Engineer: The target is a DUF4440 domain-containing protein from Actinomycetes: MNAHDTETEPFAGLHAHLAAYVTAFNAGDAQAVDQVYEEASVVVPSPGVPMTGPARAAATAHLLSWGLPIEAALRHVYVCGDIALLIVDWAIRGTAPDGTAVDLSGTSTDVVRQGPDGRWCYVIDNPFGTAMPESGAG

The starting minibinder is: RDRARILPVVREVKRARAAGADLAETHRVAVDAWRREIRASGDGARVTSPELRLFMPVFSAVLQGDDEALDRLERRLER

This is the structural model for those sequences.
């Protein structure tokens, strides 16, 4: 078997990263989801509110708690060495177990970095990256 | 208005914190209160991206363990 097939192009590895995230998310597997993030990675669950460490893990658990699948598609990818910017259209839709209707969607602006094993992991996961927060005038 | 929907959730969260809830329990309280508020909004009410963003200041304060942010949010909503 060719050990090189998964590393023949950066684009394939970035699709594999997104597929790994979606697969883990849709399995409801918080540990598997966490494995596609760097340890020091940042999630921005609301515009302007970055979270790291335990807060990042809790933000993931919050989204998983809906028990609904995510759909995600790479709109644009920009690669610079071992860093890539992903523009991803995503949606979570359905009815949660408690009967709550869910219709979440957005366009993320994510930064991923390629590690020594060739896998891409999130450095910044910014699911509402194109949304503006409501300004409080400062 | 949206203030009337958010304020009860903030107050439930603050009560849980005052009673000694840790981060996980406080987050569960916040999620449950939010889901009840959505259901109480009637048929057709749903969690959308704007809806999630509307309540995210509460979740952000909870997830970061920032009780002062909860106090600031409550004061803003009571205006």
């Amino acid at each position: 078997m060719n050990a090189h097939d998964t590393e023949t192009e950066p684009f394939a590895g970035l699709h594999a990263h997104l597929a790994a995230y979606v697969t883990a998310f849709n399995a409801g597997d918080a540990q598997a989801v966490d494995q596609v993030y760097e340890e020091a990675s940042v999630v921005v669950p609301s515009p302007g509110v970055p979270m790291t460490g335990p807060a990042r893990a809790a933000a993931t658990a919050h989204l998983l708690s809906w028990g609904l699948p995510i759909e995600a598609a790479l709109r644009h990818v920009y690669v610079c060495g071992d860093i890539a910017l992903l523009i991803v259209d995503w949606a979570i839709r359905g009815t949660a177990p408690d009967g709550t209707a869910v219709d979440l969607s957005g366009t993320s602006t994510d930064v991923v970095r390629q590690g020594p094993d060739g896998r891409w992991c999130y450095v910044i996961d910014n699911p509402f990256g194109t949304a503006m927060p409501e300004s409080g005038a400062g | 208005r949206d203030r009337a929907r958010i304020l009860p959730v903030v107050r439930e969260v603050k009560r849980a914190r005052a009673a000694g809830a840790d981060l996980a329990e406080t987050h569960r309280v916040a999620v449950d209160a939010w889901r009840r508020e959505i259901r109480a909004s009637g048929d057709g009410a749903r969690v959308t991206s704007p809806e999630l963003r509307l309540f995210m200041p509460v979740f952000s304060a909870v997830l970061q363990g920032d009780d002062e942010a909860l106090d600031r949010l409550e004061r803003r909503l009571e205006r």

Analyst: All structures and binding outcomes here are predictions, with no measurements behind them.

Engineer: The first round changes binder Arg35 to Pro in helix 2 and Ser49 to Asp in helix 3. What happens?

Analyst: The pair is predicted to diminish binding. Arg35 originally forms a salt bridge with target Asp98, rests against Trp66 and hydrogen-bonds to the Ser65 backbone. Ser49 bonds to the target's Ser105 backbone and touches Phe128. The variant has no reliable placement. Proline may disrupt the helix as well as remove the charge, but neither substitution can be blamed alone.

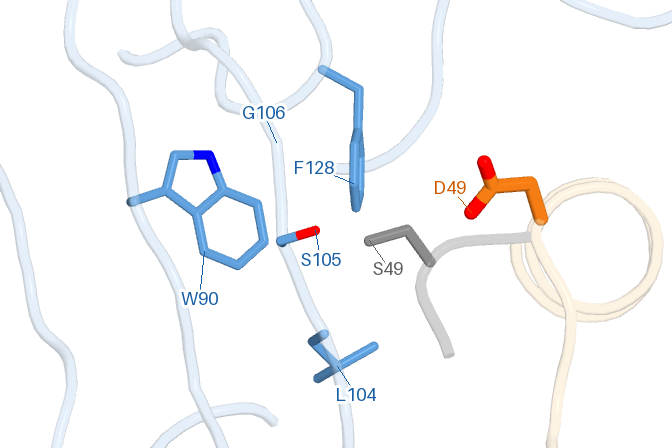
Ser49 to Asp is overlaid on the earlier pose near target Ser105 and Phe128, with the old side chain gray, the new orange and the target blue. These views use one predicted model apiece and draw its polar contacts as dashes; the text counts only contacts that most of the models share.

Engineer: What about Arg35 to Asp with Arg53 to Thr?

Analyst: The predicted effect is negative. In the parent sequence, Arg53 reaches from helix 3 to target Pro47, Phe128 and Ala131, while the variant's contacts are uncertain. Threonine is much shorter, and Asp35 could repel target Asp98, so either might contribute.

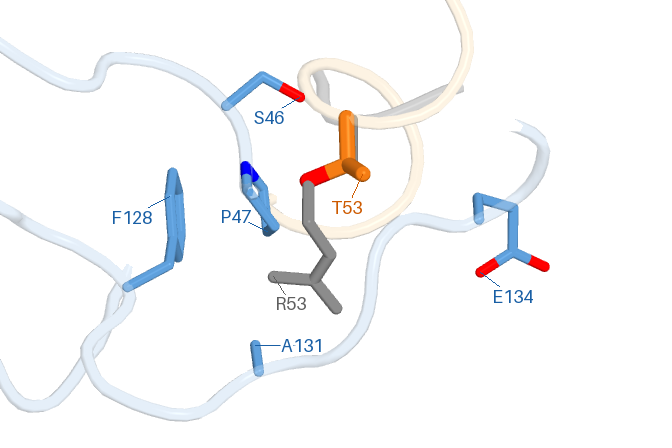
Arg53 to Thr is shown near target Pro47, Phe128 and Ala131.

Engineer: And Val47 to Lys, in the binder's strand?

Analyst: That variant is less likely to bind, by the model. Val47 sits against target Trp66, Val102 and Leu104, and its backbone pairs with Ala101 and Asp103. No dependable pose emerges with lysine, whose charge probably suits this hydrophobic patch poorly.

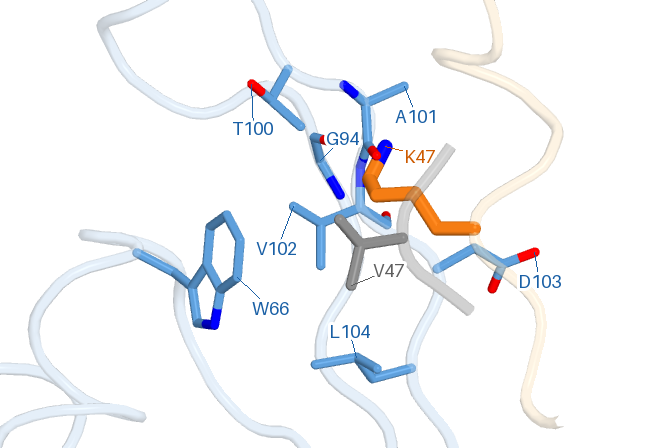
Val47 to Lys is overlaid on the earlier pose beside target Trp66, Val102 and Leu104.

Engineer: How do Val47 to Leu and Thr48 to Leu fare together?

Analyst: The design is predicted to bind more weakly. Thr48 only grazes target Asp103 and Leu104, and the new arrangement is unresolved. Both original residues are beta-branched, a shape that favors strands, so the leucines may loosen the backbone pairing. Their separate effects are unknown.

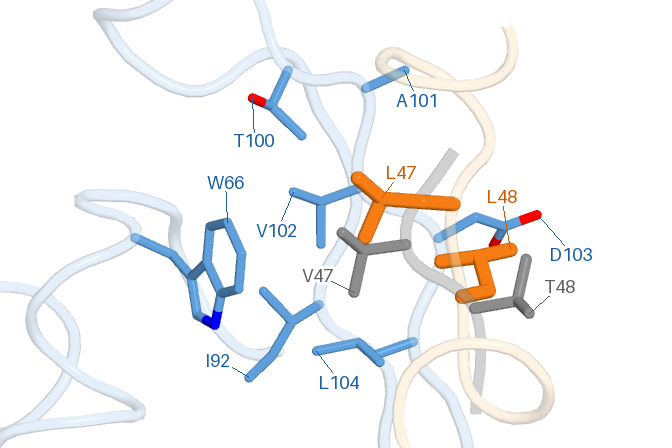
Val47 to Leu and Thr48 to Leu are overlaid on the earlier pose near target Trp66, Asp103 and Leu104.

Engineer: What comes of Ile38 to Tyr in helix 2 with Ser60 to Val in helix 3?

Analyst: Predicted binding is about the same. Neither residue at position 38 keeps contact with the target. Val60 settles against target Val49 and Met51, which serine only brushes, but the pair brings no evident benefit and is not kept.

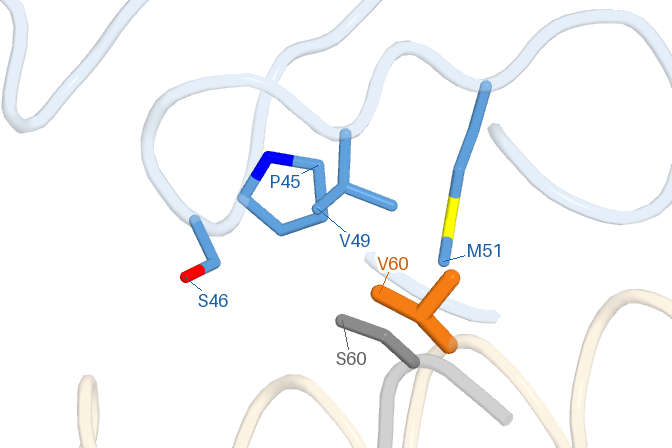
Ser60 to Val is shown beside target Val49 and Met51.

Engineer: What does Leu52 to Met do in helix 3?

Analyst: Its predicted effect is neutral. Leucine touches target Leu104 and Phe128, whereas methionine retains only Leu104. These similarly sized hydrophobic side chains seem roughly interchangeable here, and the parent sequence stands.

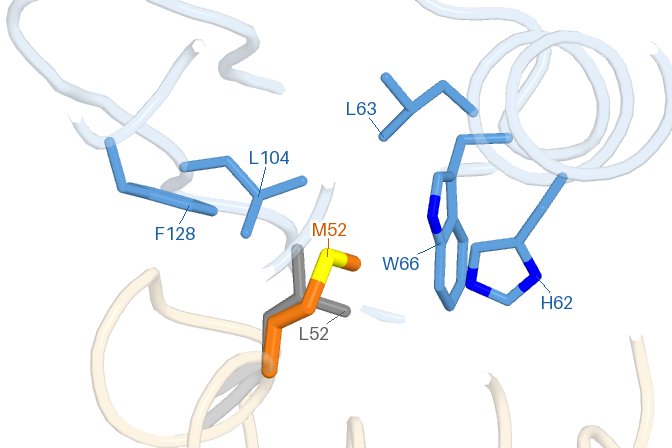
Leu52 to Met appears with target Leu104 and Phe128.

Engineer: And Trp34 to Gln with Met56 to Asn?

Analyst: Together they are predicted to diminish binding. Trp34, in helix 2, lies against target His62 and Trp66, and Met56, in helix 3, covers target Pro45 and Ser46. The variant cannot be placed with confidence. Smaller polar side chains plausibly sacrifice hydrophobic burial at either site or both.

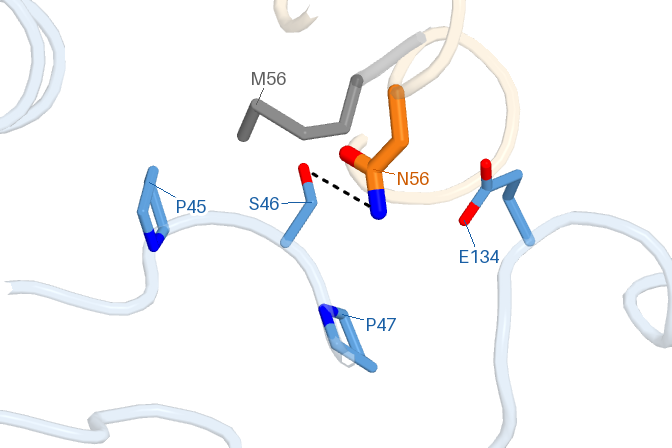
Met56 to Asn is shown near target Pro45 and Ser46.

Engineer: How about His27 to Asn, in helix 2?

Analyst: The model finds binding essentially unchanged. Histidine touches and hydrogen-bonds to target His62, while asparagine merely skims Ala58. Binder Val31 picks up His62, and binder Arg39 and Arg46 lose their salt bridges, though Arg39 gains a bond to the target's Asp98 backbone. His27 looks dispensable, but it stays.

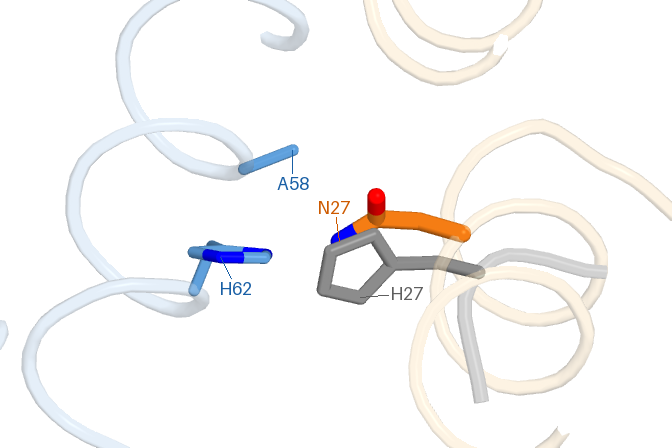
His27 to Asn appears beside target Ala58 and His62.

Engineer: What follows from Val47 to Asn?

Analyst: Weaker binding is predicted. Valine's fit against target Trp66, Val102 and Leu104 gives way to an uncertain pose. Taken with the lysine and leucine variants, this suggests the site prefers a side chain that is both nonpolar and suited to a strand.

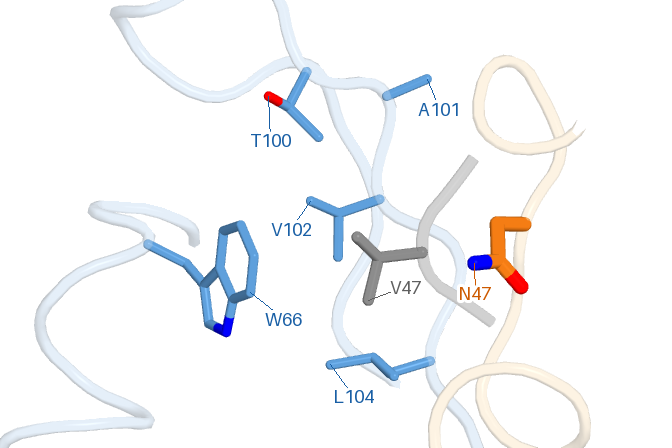
Val47 to Asn is overlaid on the earlier pose near target Trp66, Val102 and Leu104.

Engineer: And Met56 to Ile?

Analyst: It makes little predicted difference. Isoleucine keeps target Pro45 and Ser46 and adds Val49. Meanwhile, binder His27 loses its hydrogen bond to target His62, and binder Leu63 leaves target Ala59. Gains and losses may cancel, and the starting design remains the parent sequence.

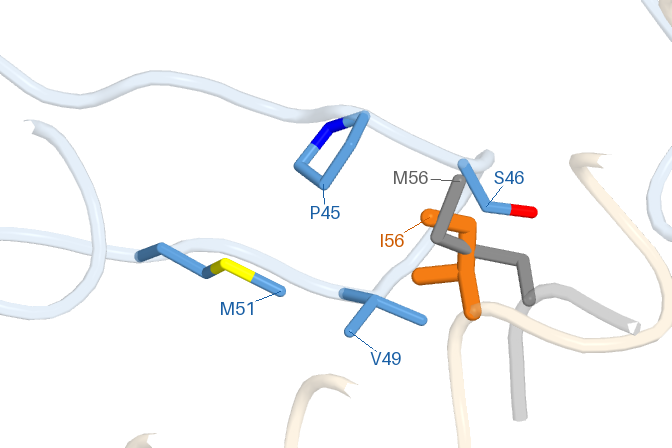
Met56 to Ile is shown with target Pro45, Ser46 and Val49.

Engineer: What happens with Leu52 to Tyr?

Analyst: It is predicted to boost binding greatly. Tyrosine keeps leucine's contacts with target Leu104 and Phe128 and extends to target Pro45 and Leu63. Its large aromatic ring probably fills a hydrophobic hollow that leucine and methionine only partly occupy. Binder Arg53 also gains a backbone hydrogen bond to target Ser46, although binder His27 leaves target His62 and binder Arg39 loses its salt bridge. This becomes the parent sequence.

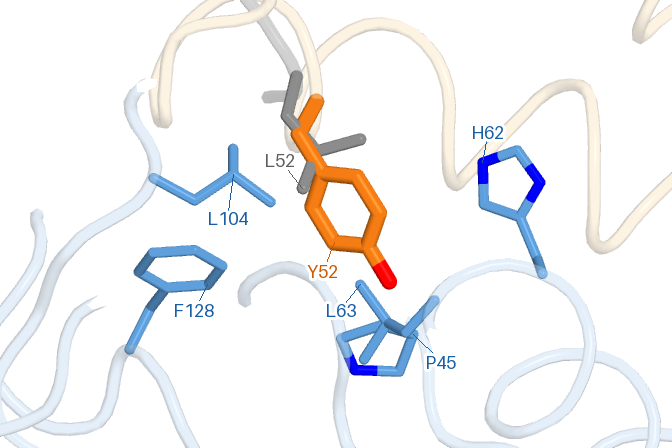
Leu52 to Tyr appears among target Pro45, Leu63, Leu104 and Phe128.

Engineer: What about the binder's Leu63 to Met, in helix 3?

Analyst: The predicted effect is positive. Leucine now meets target Ala55 and Ala58, and methionine holds both while adding Met51. Its longer, flexible chain may follow this nonpolar surface more closely. Binder Met56 loses touch with target Ser46, but the substitution is carried forward.

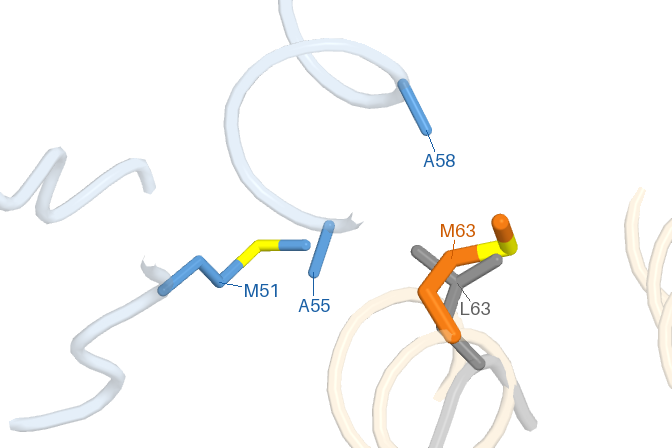
Leu63 to Met is shown beside target Met51, Ala55 and Ala58.

Engineer: How does a round with Ala45 to Val in the strand and Gln64 to Tyr in helix 3 turn out?

Analyst: This design is predicted to bind more tightly. Val45 keeps alanine's contact with target Thr100 and its backbone pairing with Ala101. Where glutamine scarcely reaches the target, Tyr64 lies against Met51 and Ala55 and hydrogen-bonds to the Thr52 backbone. Elsewhere, binder Arg35 bonds to target Thr100 and binder Tyr52 reaches target Trp66, while binder Trp34 leaves target His62. Tyr64 shows the more visible change, but valine could stabilize the strand, so credit cannot be assigned. Both join the parent sequence.

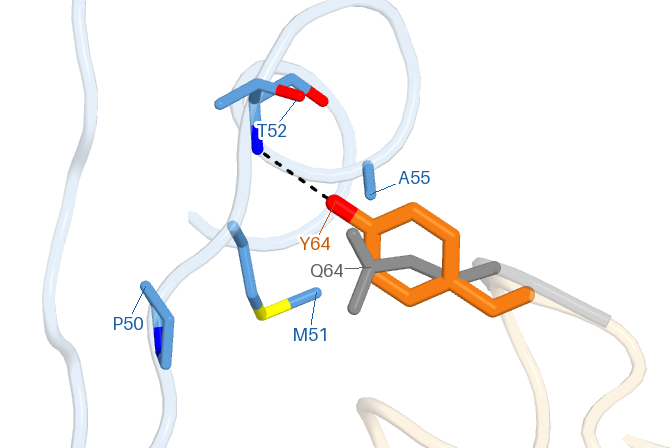
Gln64 to Tyr appears with target Met51, Thr52 and Ala55.

Engineer: What does Tyr52 to Lys do?

Analyst: It makes the design far less likely to bind, by the model. Tyrosine spans target Pro45, His62, Leu63, Trp66, Leu104 and Phe128, of which lysine retains only Leu104 and Phe128. Binder Arg35 also loses its links to target Asp98 and Thr100. A slender charged chain seems a poor replacement for the ring in these largely nonpolar surroundings, so Tyr52 stays.

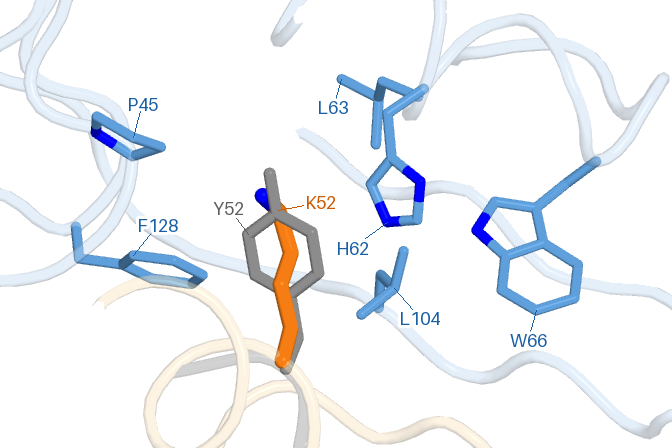
Tyr52 to Lys is shown among target Pro45, His62, Leu63, Trp66, Leu104 and Phe128.

Engineer: And Arg46 to Pro in the strand, with Arg53 to Glu?

Analyst: The pair is predicted to diminish binding. Pro46 still touches target Ala101 but gives up the salt bridge to Asp103. Glu53 keeps target Ser46, Pro47 and Phe128 but loses the salt bridge to Glu134, which it may repel. Binder Val45 also loses its backbone pairing, perhaps because proline distorts the strand. Either substitution could be responsible, and neither is kept.

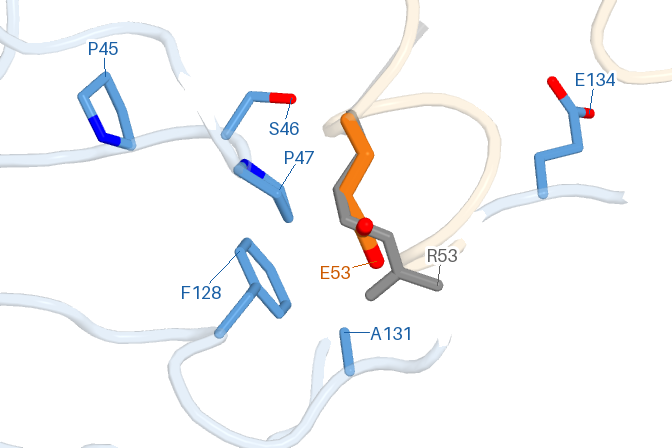
Arg53 to Glu appears near target Ser46, Pro47, Phe128 and Glu134.

Engineer: How does Tyr52 to Ile fare?

Analyst: It is predicted to bind much more weakly. Of tyrosine's target partners, only Leu104 remains. The binder shifts, and its Val45 parts from target Thr100 and Ala101. Hydrophobicity alone apparently cannot replace the ring's reach and breadth, and the parent sequence is unchanged.

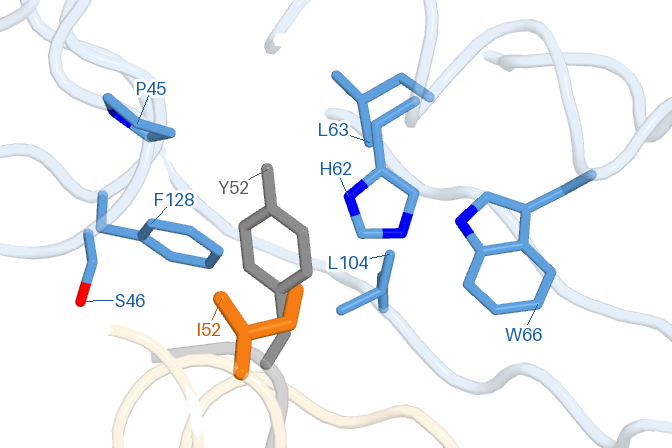
Tyr52 to Ile is shown with target Pro45, Trp66, Leu104 and Phe128.

Engineer: Which design comes out best overall?

Analyst: The one carrying Ala45 to Val, Leu52 to Tyr, Leu63 to Met and Gln64 to Tyr. It is predicted to bind far more tightly than the start, with a confidently modelled interface.

Its sequence is: RDRARILPVVREVKRARAAGADLAETHRVAVDAWRREIRASGDGVRVTSPEYRLFMPVFSAVMYGDDEALDRLERRLER

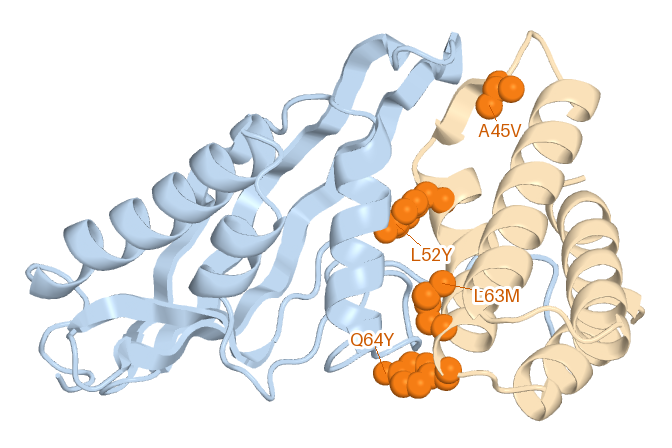
The whole final complex shows the target in pale blue and the binder in pale orange, with side chains that differ from the start as orange spheres.

Engineer: What does this target want from a binder?

Analyst: Above all, the predictions favor a large aromatic side chain at binder position 52, where tyrosine spans the target surface from Pro45 and Trp66 to Leu104 and Phe128. Further along helix 3, they favor a flexible hydrophobic residue at 63, facing target Met51, Ala55 and Ala58. Neighboring Tyr64 is supported only together with Val45, and position 56 accepts either methionine or isoleucine.

They also favor a binder strand paired with target Ala101 and Asp103, with compact, nonpolar Val47 against Trp66. The best model keeps binder Trp34 on that same tryptophan, and binder Arg35, Arg46 and Arg53 opposite target Asp98, Asp103 and Glu134 respectively, though these four are tested only in paired substitutions.

The predictions disfavor polar or charged residues at 47, and lysine or isoleucine in place of Tyr52. With less certainty, they also argue against prolines within helix 2 or the strand, acidic residues facing the target's carboxylates, and small polar replacements for Trp34 and Met56.